Side-chain substitutions in a minibinder against the ribonuclease VapC

A helical phenylalanine, with valines and a methionine nearby and glutamates around them, marks the binding site on the target, the ribonuclease VapC from Lentisphaerota. All structures here are computed rather than measured, and every verdict on binding is a prediction drawn from a modeled interface.

Target sequence: MNRVLIDTNVYSRGLVGDPWSKDILRQSEELLMCPIVAGELFSGFKNGSRNSHNRSIFQKFLASPRVTVISMALETSEFYSVVLEQLRNQGTPIPTNDIWIAACAMEHGAHLATTDNHFRHIKGLLAVFPEES

Starting binder sequence: MSFFSPEEIKRLKKIGRILNHISRTIRLIERGVRELKNNGSLSPKERKQIENDIKSFAKFLRLYIRKLEKAL

Co-folded model of the target and the binder:
């Protein structure tokens, strides 16, 4: 697997040594960071007593040659609208941020690495999850 | 091989990813059509859901084709 967009939990768990998340962070050829996930991380840093420390670590991660920060575009919204319509037709609502994250992954040709089972509702999304327990 | 610039290699890799998504999306549509044709046990609700899934995949396919056109 060579092109991976990571969610907030994969980043956070990988930093504290979760084996699956750490393997994603270390072994993927390309890591994509979308603004939605970055926003969640920045918000989480502000809730703790280690904001400056956590931001410094995150900046080093973003500086890695393997990491690309992607941007939101009007094309992202096209993918978003189809995912939202699909979820509505299924009757399986998921959080709005997750819809944007999925749209980014699909738009940028990436697998989404996530611990969140909400993404299983999105048919056509390439996603990888931790091993089943 | 040194016939391609780094930028041309990046473009070709992007085209390859788009083609992979197109191919997978077509396979998802084909699976849905086969299910509708061959599974006589589908409830009306299940049949409608498969039809909606096919429509979603057709919309994703259109987006991927548009991305391909821009990358060519």
């Amino acid at each position: 697997m060579n092109r991976v967009l990571i969610d907030t939990n994969v980043y956070s768990r990988g930093l504290v040594g979760d084996p699956w998340s750490k393997d994603i962070l270390r072994q993927s050829e390309e890591l994509l960071m979308c603004p939605i996930v970055a926003g969640e991380l920045f918000s989480g840093f502000k809730n703790g007593s280690r904001n400056s420390h956590n931001r410094s670590i995150f900046q080093k991660f973003l500086a890695s040659p393997r990491v690309t920060v992607i941007s939101m575009a009007l094309e992202t919204s096209e993918f978003y609208s189809v995912v939202l319509e699909q979820l509505r037709n299924q009757g399986t609502p998921i959080p709005t941020n997750d819809i944007w994250i999925a749209a980014c992954a699909m738009e940028h040709g990436a697998h989404l690495a996530t611990t969140d089972n909400h993404f299983r509702h999105i048919k056509g999304l390439l996603a990888v999850f931790p091993e089943e327990s | 091989m040194s016939f391609f610039s780094p930028e041309e290699i990046k473009r070709l890799k992007k085209i390859g990813r788009i083609l992979n998504h197109i191919s997978r999306t077509i396979r998802l549509i084909e699976r849905g059509v086969r299910e509708l044709k061959n599974n006589g046990s589908l409830s009306p609700k299940e049949r409608k859901q498969i039809e909606n899934d096919i429509k979603s995949f057709a919309k994703f396919l259109r987006l991927y084709i548009r991305k391909l056109e821009k990358a060519l």

The 72-residue binder meets the target with two helices. Helix 2 lays Phe60, Leu63 and Tyr64 around target Phe79, while helix 1 faces target Arg3 and the loop residues Gly109 and Leu126. Each round mutates the incumbent, the best binder design so far.

Round 1 tests Arg17Asp with Leu63Arg, and the predicted verdict is a large loss. Asp17 leaves target Arg3 for Gly109, removing a repulsion. Arg63 keeps the leucine's contacts with target Glu78 and Phe79 and forms salt bridges to Glu75 and Glu78, but binder Lys67 and Arg66 lose theirs, and Phe60 parts from target Phe79. The new arginine may simply displace its neighbors from their partners.

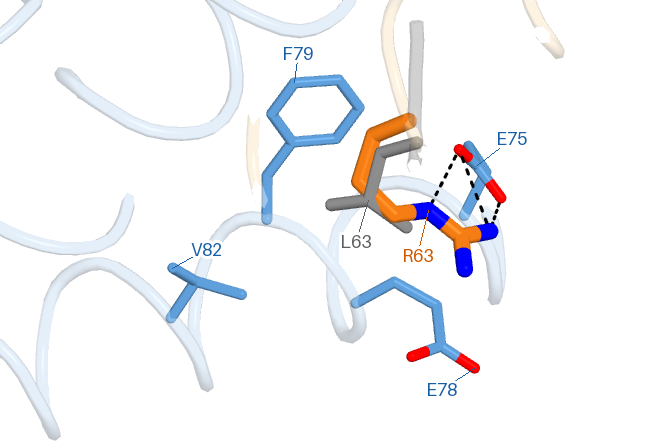
Leu63Arg, with the old side chain in gray, the new in orange, and target Glu75, Glu78, Phe79 and Val82 in blue. Only one of the repeated predictions is pictured each time, with dashes for its possible hydrogen bonds; some don't hold up in repeat predictions, and the text doesn't count them.

If Arg17Gln, Gln49His, Ser56Asp and Phe60Leu are introduced, as in round 2, the prediction is severe impairment. The variant cannot be placed reliably, so its contacts are unknown. Leucine may underfill the space Phe60 occupies against target Phe79, Val82, Val83 and Met106, and Asp56 would bring negative charge near target Glu85.

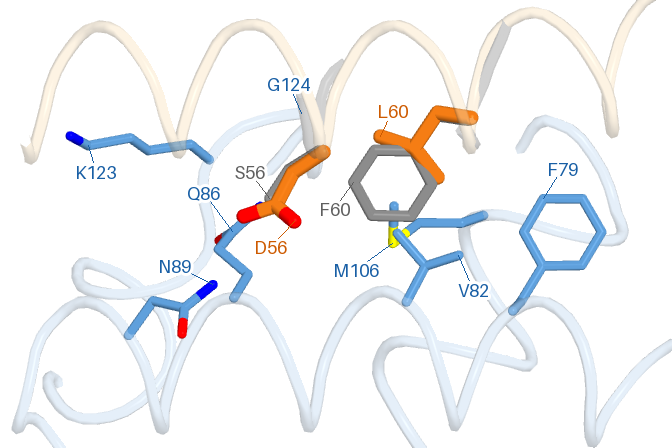
Phe60Leu and Ser56Asp with target Phe79, Val82, Gln86 and Met106.

In the Arg17Trp and Ser56Ile variant of round 3, predicted recognition of the target improves. Trp17 rests on target His108 and Gly109, ending the close approach of like charges at Arg3. Where serine reaches only target Gln86, Ile56 also covers Val82 and Glu85, and binder Tyr64 gains a hydrogen bond to the backbone of target Met106. Added nonpolar contact and relieved repulsion are both plausible causes. The mutations are carried forward together.

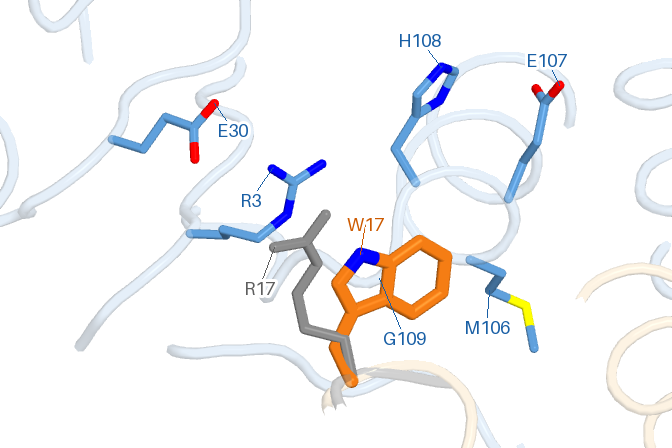
Arg17Trp beside target Arg3, His108 and Gly109.

Carrying Met1Ser, Trp17Arg, Arg24Tyr and Lys67Met in round 4, the binder is expected to attach about as firmly as the incumbent, which stays. Position 1 has no stable contact, and Arg17 again approaches target Arg3. Tyr24 trades a hydrogen bond to target Gly124 for packing. Met67 still lies on target Glu75 and Phe79 but forfeits the salt bridge and the bond to the Glu107 backbone, suggesting that these polar links are dispensable or compensated.

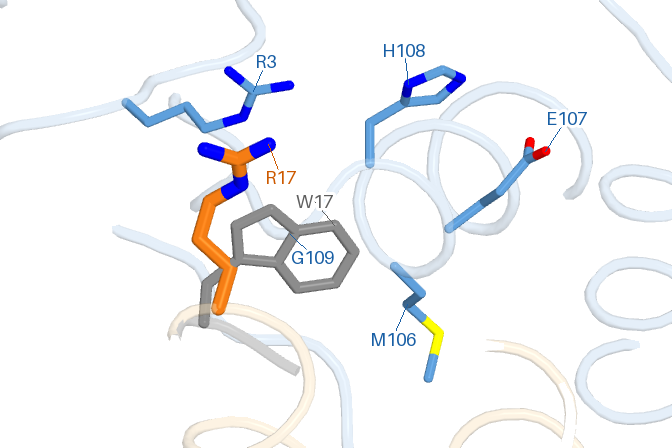
Trp17Arg with target Arg3, Glu107, His108 and Gly109.

Round 5 evaluates Leu28Ser with Arg66Lys, and the computed verdict is neutral, so neither is kept. Ser28 gives up only a glancing contact with target Gly124. Lys66 preserves the salt bridge to target Glu78, which appears to accept either positive side chain.

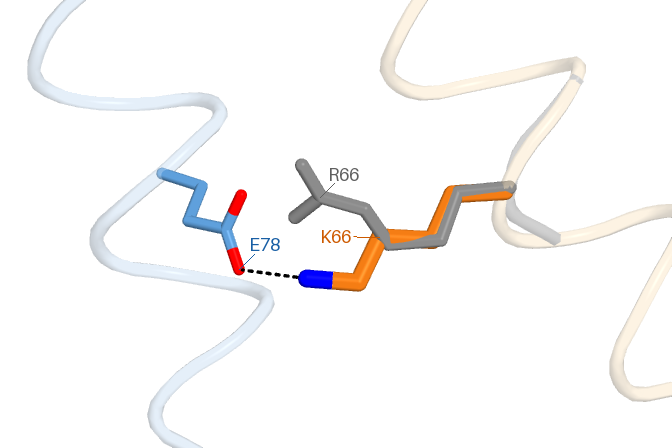
Arg66Lys opposite target Glu78.

If Ile56Phe and Phe60His are introduced in round 6, modeled binding is greatly impaired. Phe56 shifts off target Val82 toward Asn89. His60 retains target Val82 and Met106 but loses Phe79 and Val83. A smaller, more polar ring probably suits this hydrophobic patch poorly, although the bulk at 56 may share the blame.

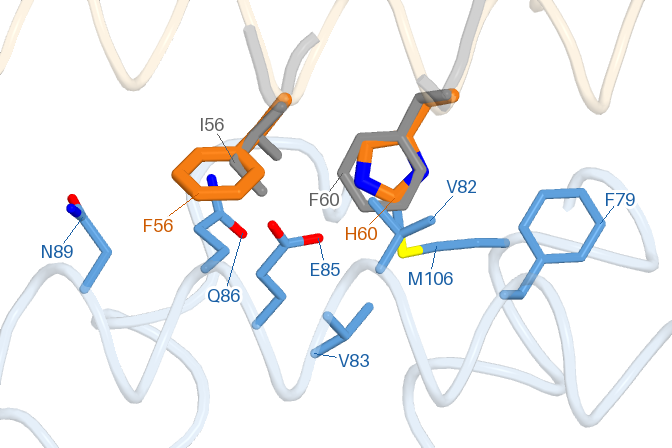
Phe60His and Ile56Phe with target Phe79, Val82, Val83, Asn89 and Met106.

In the Lys59Glu and Lys67Arg variant of round 7, predicted recognition is poorer than in the incumbent. Glu59 turns a salt bridge with target Glu85 into a meeting of negative charges, and binder Trp17 slips from target His108 and Gly109. Arg67 adds a salt bridge to target Glu107, but this apparently cannot offset the charge reversal.

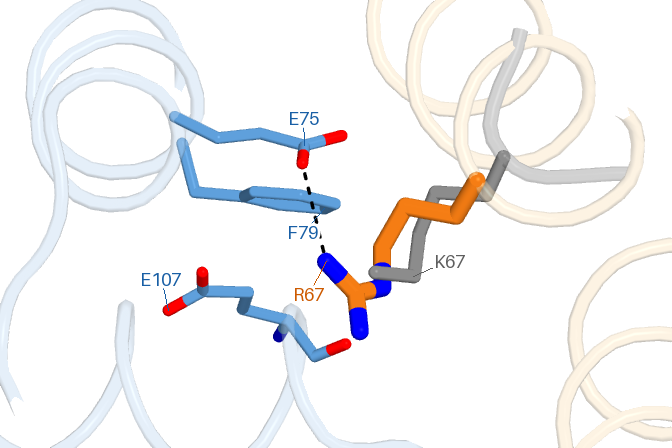
Lys67Arg among target Glu75, Phe79 and Glu107.

Carrying Leu63Gly and Tyr64Arg in round 8, the binder is predicted to attach far less firmly. No dependable model of the complex emerges. Both original residues cover target Phe79, so lost packing is a likely cause, and glycine may also destabilize helix 2.

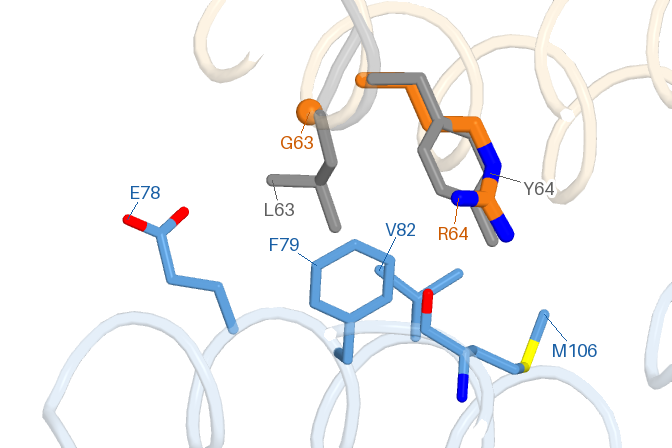
Tyr64Arg and Leu63Gly, overlaid on the incumbent's pose, with target Glu78, Phe79, Val82 and Met106.

Round 9 assesses His21Tyr with Gln49Leu, and the predicted verdict is neutral. Where histidine touches only target Gly109, Tyr21 also reaches Met106, Leu125 and Leu126 and hydrogen bonds to the backbone of Ala110 and Leu126. Leu49 settles against target Gln90. However, binder Arg24 and Tyr64 lose their bonds to the target backbone, perhaps canceling the gains. The incumbent stands.

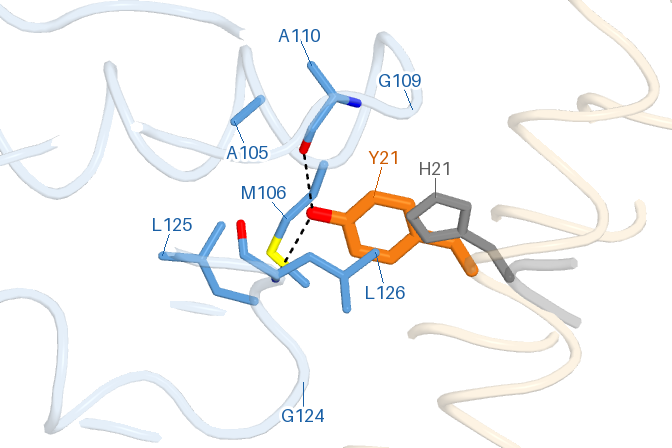
His21Tyr with target Met106, Gly109, Ala110, Leu125 and Leu126.

If Lys13Arg, Arg24Tyr, Gln49Arg and Arg66Gln are introduced in round 10, the expected result is impaired binding. Position 13 stays out of steady contact, and Tyr24 again loses the bond to target Gly124. Arg49 brings positive charge close to target Lys123, while Gln66 abandons the salt bridge to Glu78. Since Tyr24 is tolerated in round 4, the charge changes are the likelier causes.

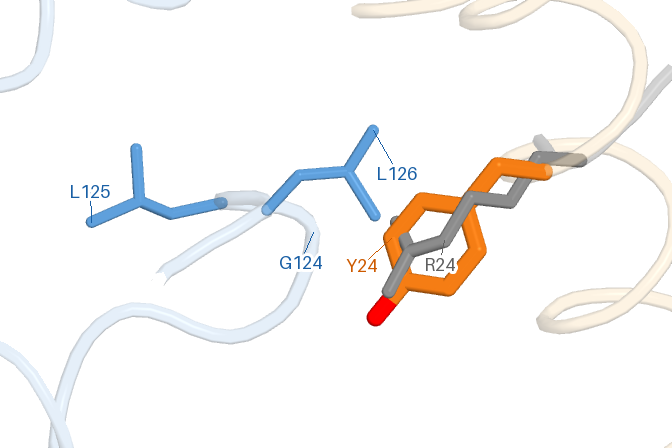
Arg24Tyr beside target Gly124, Leu125 and Leu126.

In the round 11 variant, with Ile56His, Phe60Trp, Tyr64Leu and Lys67Asn, computed recognition is far poorer. Its placement is too uncertain to assign contacts. The original side chains cover the target helix from Glu75 to Gln86, and reshaping them all at once probably spoils the fit.

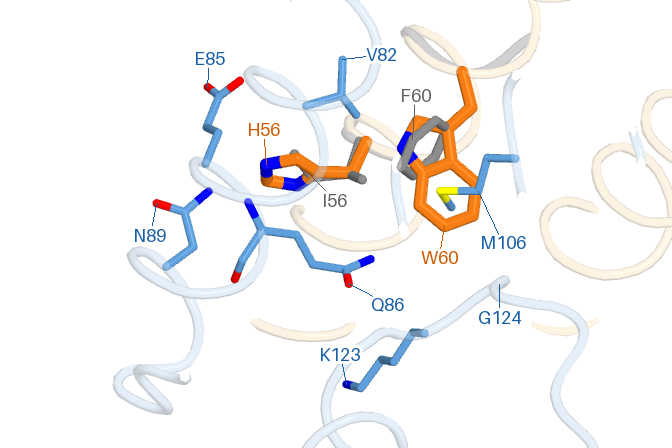
Phe60Trp and Ile56His with target Val82, Glu85, Gln86 and Met106.

Carrying Leu28Ala, Phe60Tyr, Leu63Tyr and Arg66Gln in round 12, the binder is expected to hold much less firmly. Tyr60 hydrogen bonds to target Gln86 but leaves Phe79. Tyr63 keeps the leucine's partners, adds target Val82 and hydrogen bonds to Glu78, whereas Gln66 and Ala28 make no lasting contact. The new hydrogen bonds seem a poor exchange for the phenylalanine's fit and the Arg66 salt bridge.

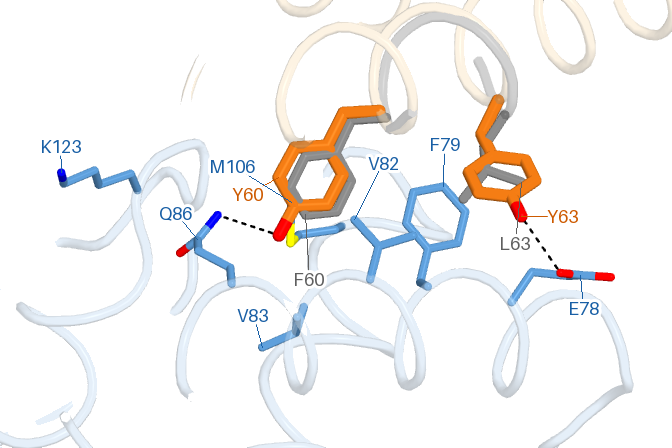
Phe60Tyr and Leu63Tyr with target Glu78, Phe79, Val82 and Gln86.

Round 13 tests His21Ser, Arg27Ser, Asn52Leu and Glu69Lys, and the predicted verdict is a gain. Ser21 only grazes target Gly109, Leu52 lies on target Asn89 just as asparagine does, and positions 27 and 69 have no stable contact before or after. Binder Trp17 adds packing against target Arg3. These small shifts do not clearly explain the gain, though leucine may help by favoring a helix. All four mutations enter the incumbent.

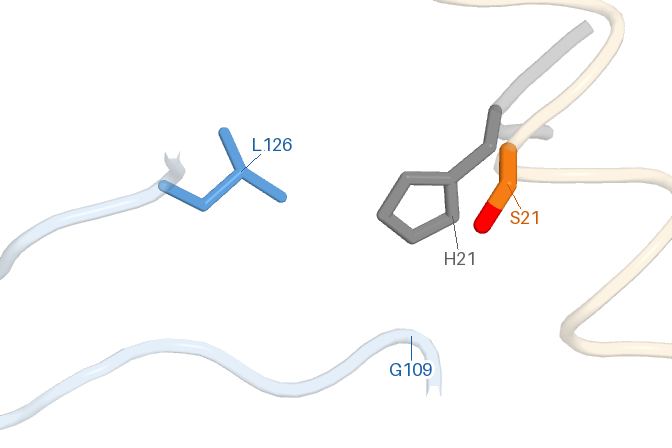
His21Ser near target Gly109 and Leu126.

If Trp17Arg and Leu52Lys are introduced in round 14, predicted binding is essentially unchanged, and neither is adopted. Arg17 loses target Glu107, His108 and Gly109 and sits against the like-charged Arg3, at little apparent cost. Lys52 maintains contact with target Asn89, suggesting that leucine is not essential there.

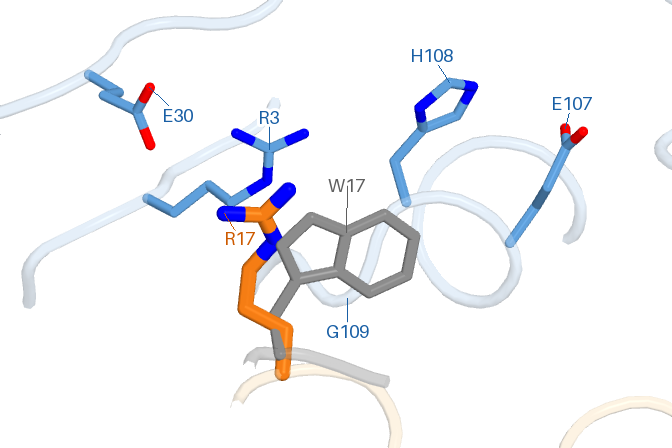
Trp17Arg with target Arg3, Glu30, Glu107, His108 and Gly109.

In the Trp17Arg and Ile56Thr variant of round 15, modeled recognition roughly equals that of the incumbent, which is retained. Arg17 again contacts only target Arg3, while Thr56 keeps target Glu85 and Gln86 but loses Val82. Threonine, branched like isoleucine, may preserve enough of its shape. Neither residue gained in round 3 appears strictly required in this background.

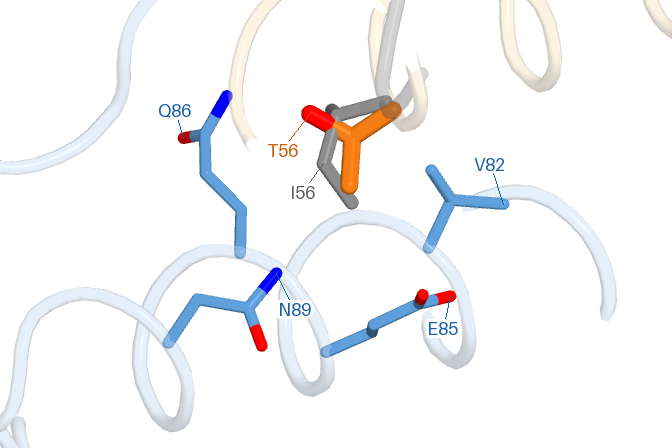
Ile56Thr facing target Val82, Glu85, Gln86 and Asn89.

Carrying Leu28Ala and Lys67Arg in round 16, the binder is predicted to attach with about equal firmness, and the incumbent remains. Ala28 loses a marginal contact with target Gly124. Arg67 keeps target Glu75 and Phe79 and adds a salt bridge and backbone hydrogen bond at Glu107, without evident benefit. Its tolerance here points to Lys59Glu as the liability in round 7.

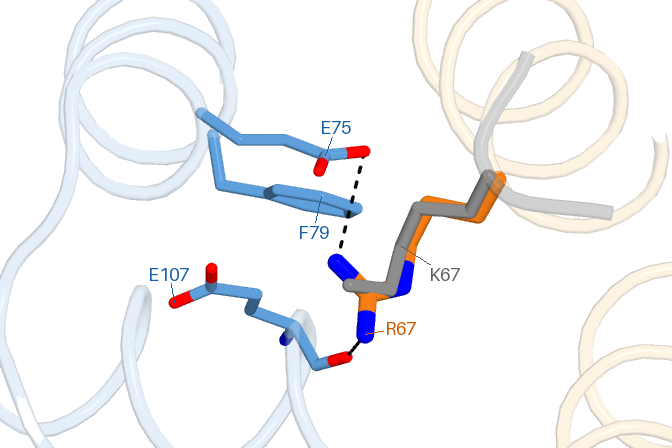
Lys67Arg with target Glu75, Phe79 and Glu107.

Round 17 evaluates Leu28Phe, Leu63Met, Tyr64Met and Lys67Glu, and the computed verdict is a large loss. Phe28 rests on target Gly124, and Met63 adds target Val82 to the leucine's contacts. Met64, however, scarcely reaches target Phe79 and Met106 and lacks the tyrosine's hydrogen bond. Glu67 loses the bridge to target Glu75 and lies near the like-charged Glu107. These latter two mutations probably dominate.

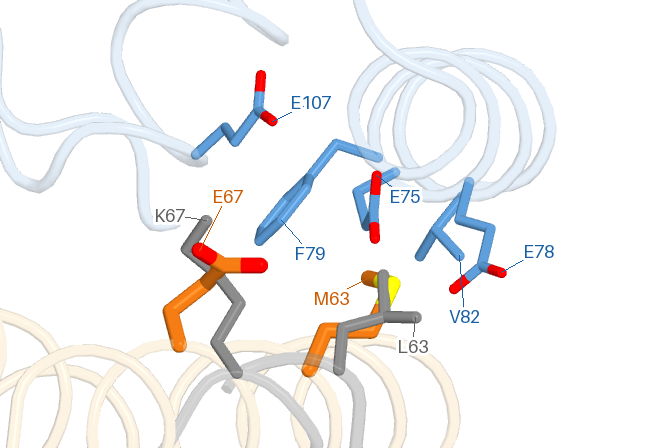
Leu63Met and Lys67Glu with target Glu75, Glu78, Phe79, Val82 and Glu107.

If Ser21Ala, Arg24Ala, Tyr64Phe and Lys67Phe are introduced in round 18, the prediction is severe impairment. Ala21 only brushes the target. Ala24 and Phe64 keep their packing but lose hydrogen bonds to the backbone of target Gly124 and Met106, respectively. Phe67 lies against target Glu75, Phe79 and Glu107 without a salt bridge. Each of these polar links is also lost in neutral round 4, so the cost may lie in placing a bulky nonpolar ring between glutamates, or in binder Phe57 parting from target Lys123.

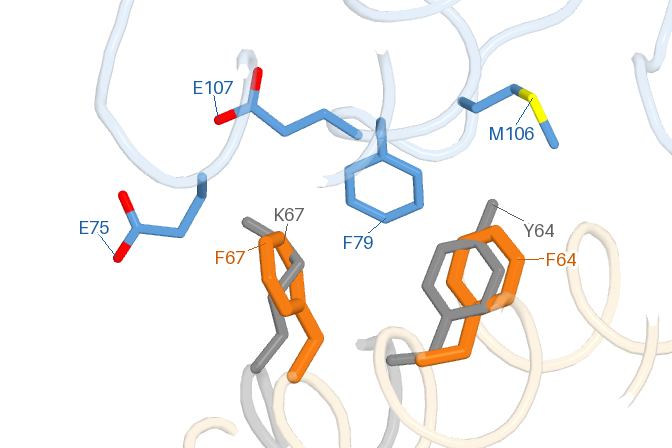
Lys67Phe and Tyr64Phe with target Glu75, Phe79, Met106 and Glu107.

The best design overall is that of round 13, which carries Arg17Trp, His21Ser, Arg27Ser, Asn52Leu, Ser56Ile and Glu69Lys and is predicted to bind far better than the start.

Final binder sequence: MSFFSPEEIKRLKKIGWILNSISRTISLIERGVRELKNNGSLSPKERKQIELDIKIFAKFLRLYIRKLKKAL

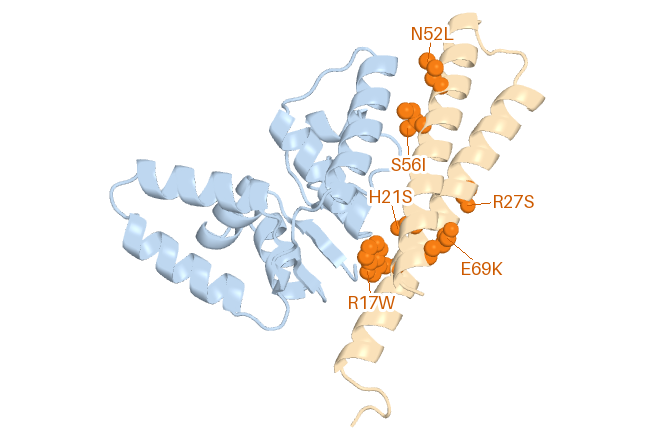
The final complex, with the target in pale blue, the binder in pale orange, and side chains that differ from the start as orange spheres.

The predictions favor a binder whose helix 2 presents Phe60, Leu63 and Tyr64 to the hydrophobic patch around target Phe79 and Met106. These supply a nonpolar ring, an aliphatic side chain and a ring able to hydrogen bond to the backbone. Every variant altering any of them fares far worse, although none is changed alone. Around this core, positive residues are favored opposite the target's glutamates: lysine at 59 for Glu85, and lysine or arginine at 66 for Glu78 and at 67 for Glu75, where methionine also appears tolerated. Binder Asp53 and Phe57 engage target Lys123 but are never varied.

The edges are more permissive. Tryptophan at 17 and isoleucine at 56 are favored as a pair over the starting residues, yet arginine and threonine can stand in, and positions 21, 24, 28 and 52 accept varied side chains. The predictions argue against acidic residues at 59 or 67, removing the charge at 66, and resizing the core or changing its polarity, even when doing so creates new hydrogen bonds or salt bridges.